# Nanobody design against a DUF5615 domain-containing protein

The target was a DUF5615 domain-containing protein from Cyanophyceae. The binding site combined a strand, the loop following it and neighbouring helices, with hydrophobic side chains set among charged ones.

Target sequence: MIRLYLDEDSQDRSLLRALRARNIDAIAVQEPQTEGLIDVEQLRLATKQRRVLYSHNIGDFYQLHTEFIASGEKHSRIALLAQNYSVGEQVRAILEFISNKTAEEMESQLEFLSKYLRS

Starting nanobody sequence: QVQLVESGGGLVQAGGTLKLSCAASGSTSSIVYMAWYRQAPGKQRELVASILDDGDADYADSVKGRFTISKDNAENTLYLRMNSLKPEDTAVYYCKAVSLIRGDLLIYWGQGTQVTVSS

The two are predicted to dock like this:
Amino acid sequence: MIRLYLDEDSQDRSLLRALRARNIDAIAVQEPQTEGLIDVEQLRLATKQRRVLYSHNIGDFYQLHTEFIASGEKHSRIALLAQNYSVGEQVRAILEFISNKTAEEMESQLEFLSKYLRS
Amino acid sequence: QVQLVESGGGLVQAGGTLKLSCAASGSTSSIVYMAWYRQAPGKQRELVASILDDGDADYADSVKGRFTISKDNAENTLYLRMNSLKPEDTAVYYCKAVSLIRGDLLIYWGQGTQVTVSS
């Protein structure tokens, strides 16, 4: 099963609680800080932990993804969803993502989770 | 809970060498990531070097080939060996540690040690 790392700037206590209630393994920074973890630190840590990084910071993580690809550095995957979705919508998108992907598909992929949401 | 204390800073001439230490105490077995940052006057704090719990290290481009990060797990001490020092390396150097406890990432900072590189 896919395991998650929630980006410090994108984590929410209600989201974490909702995911964990459904037995989804997710980690996050306990208290967001002004000088906590920068994006490259988070991606490398998530990769070491064999976790998909979930973030609302689409532009920043897309750029970081392209830099990793150009340099040949691997990562465990990035899952992106724009800000302004409810906790319920985020959980639904994440559940659909997990049900459509396997742990074997962990190498250096970037996914937009909006494709799992129905209008 | 983790406490971090940096030492080894000081005044050194350009081209010189310093070795910084960061002693970690408390609940150190949960540390999964350590890093050195630096902050020059009037600038934002920047990542210098980082090390994962398996010894995998990474460096800022400005210090590659000159600085070496390492960790002594028996002493719970992070090191930064700085060779070929330049005036632009002048900064307060900070140690950071990240622990993972029951799904929460916890971030700790030291108080910093001053490095001054003169011409």

Residues are numbered sequentially along each chain, without an antibody numbering scheme. All structures and binding effects described here were computed, and none was measured. Each trial altered the template, the best design up to that point.

## Trial 1: K96F and L105V

Both changes fell in the binder's CDR3. Lys96 formed a salt bridge with target Glu41 and a hydrogen bond to the Gly36 backbone. Leu105 packed against target Tyr5, Ile27, Ala28, Val29 and Leu45, while its backbone hydrogen-bonded to those of Ala28 and Gln30.

The pair was predicted to diminish binding greatly, and no reliable pose emerged. Losing a charge partner and shortening a hydrophobic anchor could each have contributed.

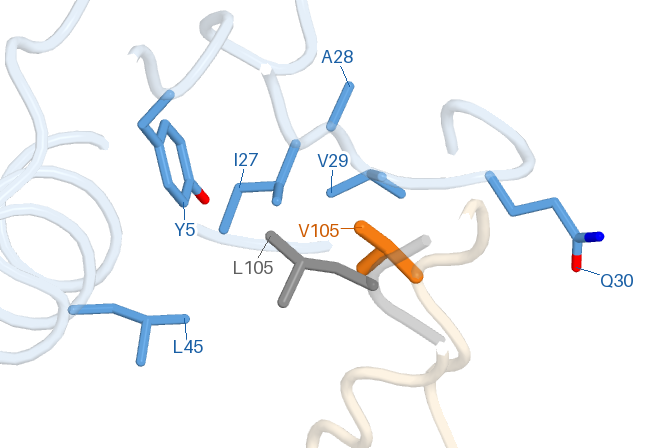
L105V laid onto the template's pose near target Tyr5, Ile27 and Leu45, with the old side chain gray, the new one orange and target residues blue. The close-ups each come from a single predicted structure, whose polar contacts are dashed; the text counts only contacts that most of the models share.

## Trial 2: D104E and L105F

Binder Asp104, which lay against target Gln30, was lengthened, and the neighbouring Leu105 in its hydrophobic patch became aromatic. This variant came out far behind in the prediction. Its placement was uncertain, and the loss could not be divided between the changes.

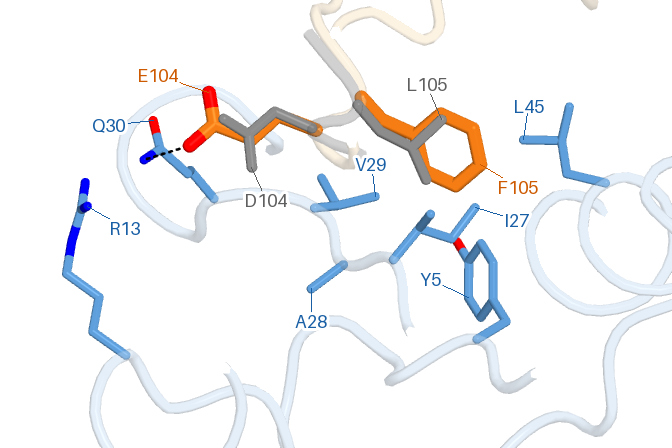
D104E and L105F with target residues including Tyr5, Arg13, Ile27 and Gln30.

## Trial 3: L105F

Phenylalanine alone replaced the leucine lodged between the target's strand and Leu45. Affinity was expected to fall sharply, again without a dependable pose. This change was therefore sufficient for a large loss, probably because the rigid ring did not fit the leucine's space.

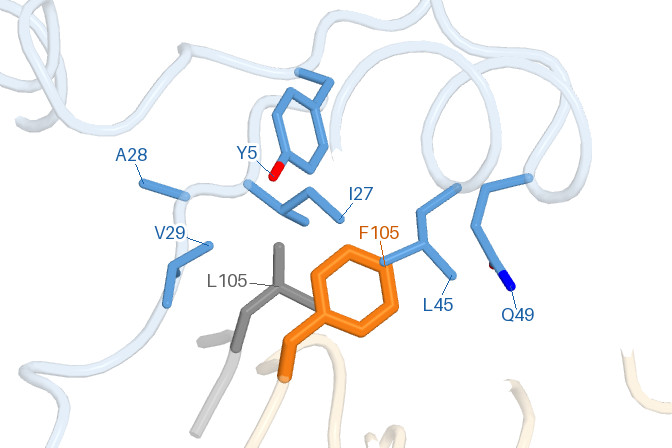
L105F with target residues including Tyr5, Ile27, Val29 and Leu45.

## Trial 4: I107P

Ile107 in CDR3 rested on target Val29, Gly36 and Leu37. Proline here was predicted to diminish binding severely and left the complex poorly defined. Because proline restricts the backbone and lacks an amide hydrogen, it may have distorted the segment carrying Leu105.

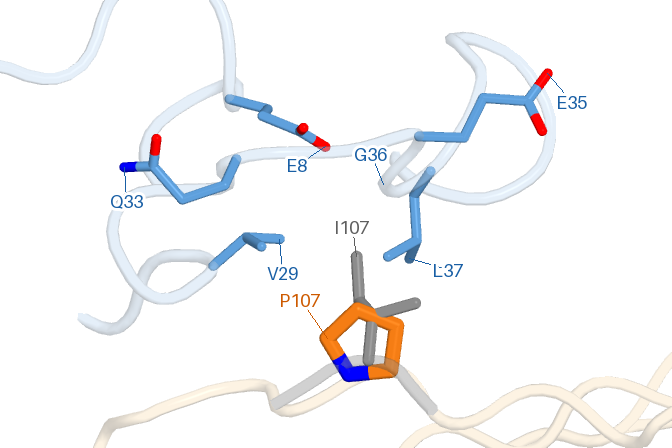
I107P with target residues including Val29, Glu35, Gly36 and Leu37.

## Trial 5: L105N

Asparagine introduced a polar amide where binder Leu105 met target Tyr5, Ile27, Val29 and Leu45. The design fell far behind in the prediction, with no trustworthy binding mode. Burying an amide among these mostly nonpolar groups would probably cost hydrogen bonds to water without replacing them.

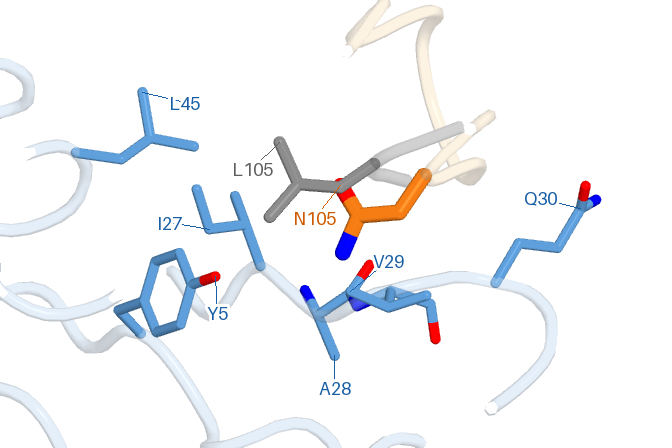
L105N laid onto the template's pose near target Tyr5, Ile27, Val29 and Leu45.

## Trial 6: D58F

Asp58 in CDR2 packed against target Arg44 and formed a salt bridge with it. Phenylalanine was predicted to boost binding, and the variant became the template.

Phe58 kept the packing without the charge pair, and binder Asp104 gained a salt bridge to target Arg20. An aromatic face can lie favorably against arginine, which may have outweighed the loss of an exposed salt bridge.

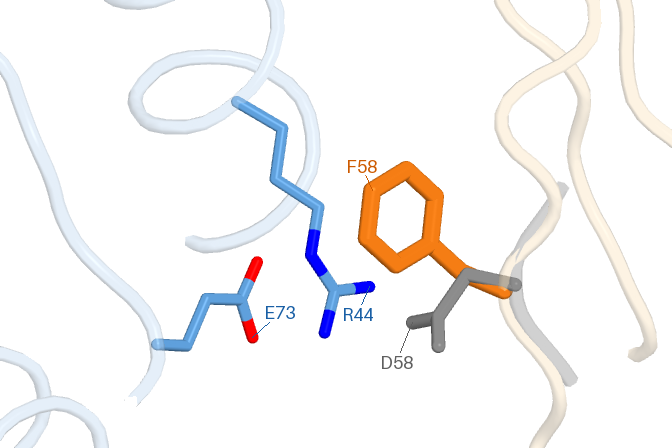
D58F with target Arg44 and Glu73.

## Trial 7: F58I

The ring lying against target Arg44 was exchanged for a branched aliphatic side chain. This was expected to reduce affinity greatly. Ile58 still touched Arg44, so the contacts alone did not explain the drop. Isoleucine offers neither aspartate's charge nor phenylalanine's aromatic face, suggesting that hydrophobicity was not enough.

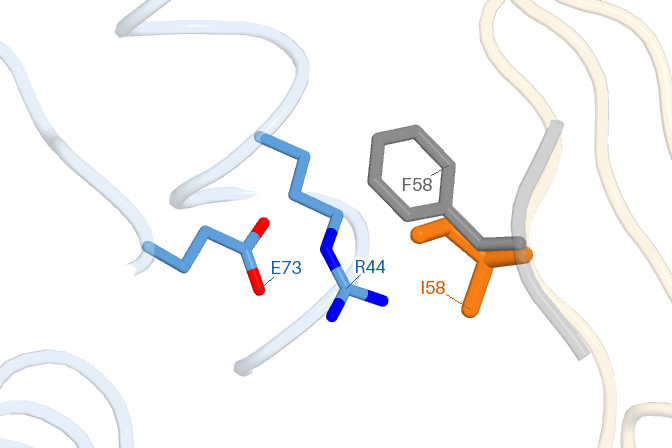
F58I with target Arg44 and Glu73.

## Trial 8: L105I and I107V

Binder Leu105, in the patch around target Ile27, became its isomer, while Ile107, on Val29, Gly36 and Leu37, was shortened. Together they came out behind in the prediction.

Ile105 kept leucine's partners, but Val107 no longer reached Val29, and binder Gly103 lost its backbone hydrogen bond to target Ala28. The loop may have sat less snugly, although neither change could be singled out.

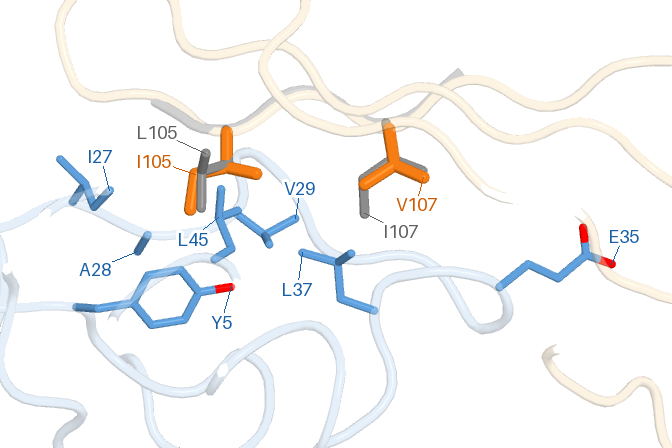
L105I and I107V with target residues including Ile27, Ala28, Val29 and Leu37.

## Trial 9: G55D

Gly55 in CDR2 had no persistent contact with the target. Aspartate left predicted binding essentially unchanged, and the template was retained. Asp55 also found no steady partner, consistent with a position outside the interface, although binder Asp56 gained a salt bridge to target Lys48.

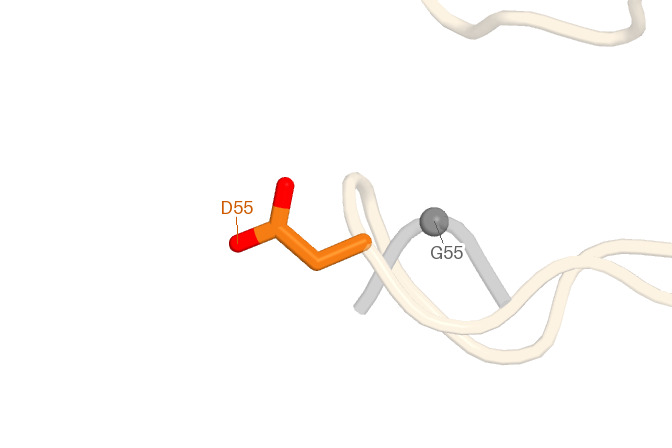
G55D, with no target residue close enough to be drawn.

## Trial 10: K96R and D104E

Both changes preserved charge. Binder Lys96 engaged target Glu41 and the Gly36 backbone, while Asp104 paired with Arg20 and touched Gln30. The variant finished about level in the prediction and was not adopted.

Arg96 kept lysine's interactions and added packing on Leu37. Glu104 bridged to Arg13 as well as Arg20 but left Gln30, and framework Trp109 lost its contacts with target Glu35. Gains and losses may have cancelled.

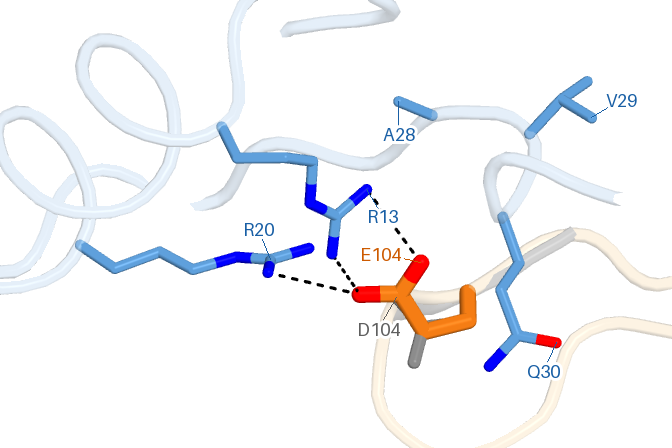
D104E with target residues including Arg13, Arg20 and Gln30.

## Trial 11: D104E and I107V

The binder's acid beside target Arg20 and Gln30 was lengthened, and its isoleucine on Val29, Gly36 and Leu37 was shortened. The combination was expected to enhance affinity, and both changes entered the template.

Glu104 kept aspartate's partners. Val107 touched only Gly36, while binder Tyr33 and Val98 now packed on target Leu37. The interface may have settled differently around that leucine, but neither change was tested alone.

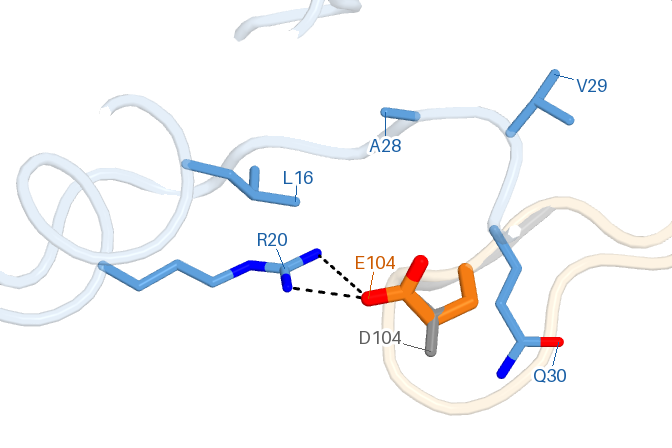
D104E with target residues including Leu16, Arg20 and Gln30.

## Trial 12: L105I

Isoleucine by itself replaced binder Leu105, which spanned the patch from target Tyr5 to Leu45. The change was predicted to diminish binding.

Ile105 held its backbone hydrogen bonds but lost Leu45, as did binder Leu52. Branching nearer the backbone probably suited the site less well. Together with the valine, phenylalanine and asparagine variants, this pointed to a need for both leucine's shape and its nonpolar character.

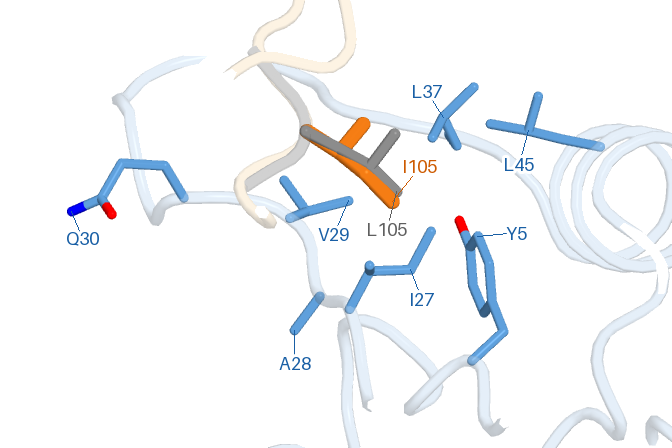
L105I with target residues including Tyr5, Ile27, Val29 and Leu45.

## Trial 13: Y33L

Tyr33 in CDR1 packed on target Leu37 and Glu41 and hydrogen-bonded to the latter. The leucine variant came out ahead in the prediction and became the template.

Leu33 retained only the packing on Glu41. In CDR2, Asp56 gained a salt bridge to target Arg44 and Phe58 reached Val40, while Asp53 lost a salt bridge to Lys48. The smaller side chain may have let CDR2 settle better against the helix, with binder Tyr37 and Lys96 still supplying polar partners for Glu41.

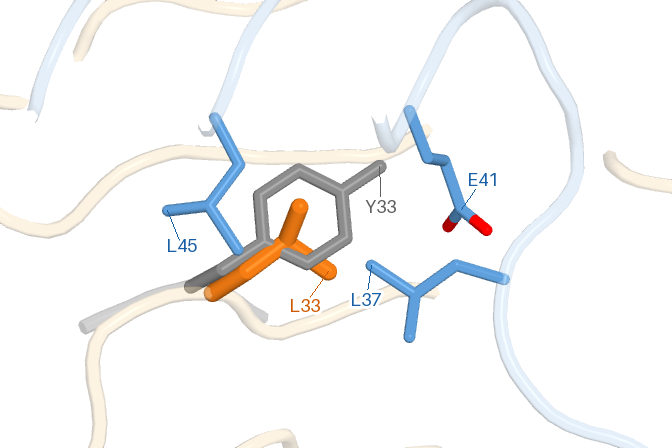
Y33L with target Leu37, Glu41 and Leu45.

## Trial 14: S50K and R102I

Ser50 in CDR2 only grazed target Glu41, and Arg102 in CDR3 had no lasting target contact. The pair was expected to reduce affinity drastically, and no credible pose was found. Lysine may have crowded the interface despite its complementary charge, or isoleucine may have disturbed CDR3.

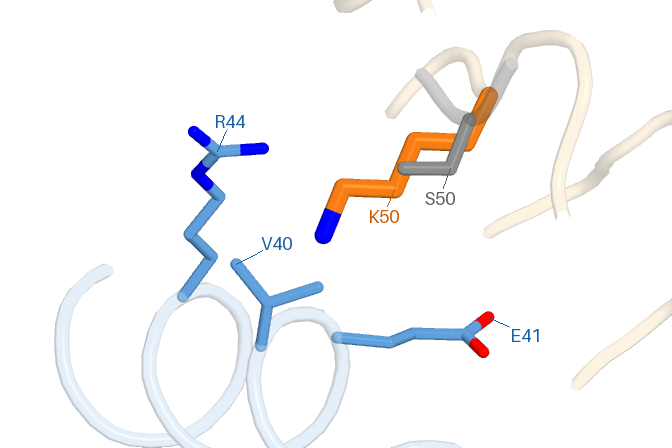
S50K with target Val40, Glu41 and Arg44.

## Trial 15: V98L

Val98 in CDR3, which packed on target Leu37, was enlarged. The prediction placed this variant behind the template. Leu98 still met Leu37 and framework Leu47 gained contact with target Glu41, but binder Val107 lost Gly36. The extra bulk may have displaced neighbouring packing.

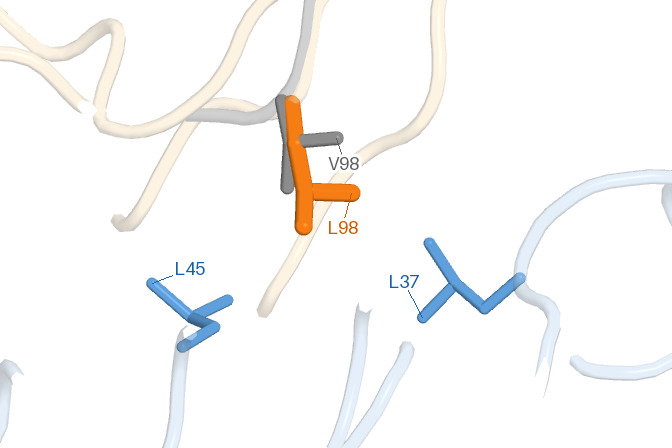
V98L with target Leu37 and Leu45.

## Trial 16: D54N

Asp54 in CDR2 lay against target Lys48 and formed a salt bridge with it. The neutral amide made little difference to expected affinity and was not kept. Asn54 preserved the packing, and binder Asp53 took over the salt bridge, probably compensating, although Asp56 lost its link to target Arg44.

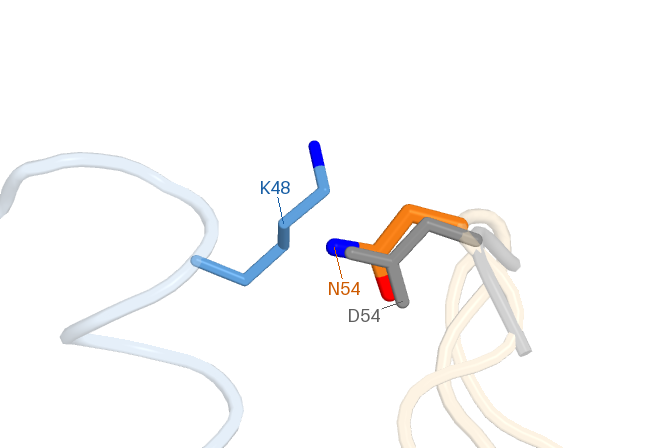
D54N with target Lys48.

## The final design

The best design came from trial 13 and carried Y33L, D58F, D104E and I107V. It came out far ahead of the starting nanobody in the prediction, with a confidently modelled interface.

Final sequence: QVQLVESGGGLVQAGGTLKLSCAASGSTSSIVLMAWYRQAPGKQRELVASILDDGDAFYADSVKGRFTISKDNAENTLYLRMNSLKPEDTAVYYCKAVSLIRGELLVYWGQGTQVTVSS

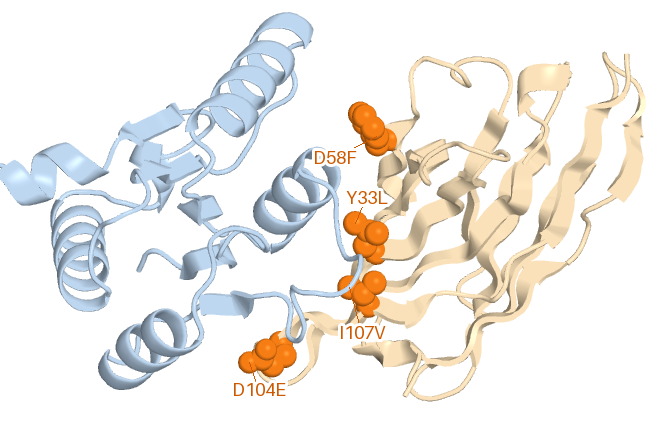
The final complex, with the target pale blue, the binder pale orange and side chains that differ from the start as orange spheres.

## What the target wants from a binder

The predictions favored a CDR3 whose backbone paired with target Ala28 and Gln30, presenting leucine at position 105 to the patch around Tyr5, Ile27, Val29 and Leu45. Beside it, an acid at 104 met Arg20 and, in the final design, Arg13. Glutamate there was favored in combination with valine at 107, and valine at 98 suited target Leu37.

Along the helix, the predictions favored an aromatic ring at binder position 58 against Arg44 and leucine over tyrosine at 33. Target Glu41 was served by binder Tyr37 and a positive side chain at 96, while CDR2 acids met Arg44 and Lys48, with some freedom in which acid did so. Framework Arg45 and Trp109 held target Glu35, though neither was varied.

The predictions argued against every tested replacement of Leu105, proline at 107, isoleucine at 58, leucine at 98, and the pairing of Lys50 with Ile102.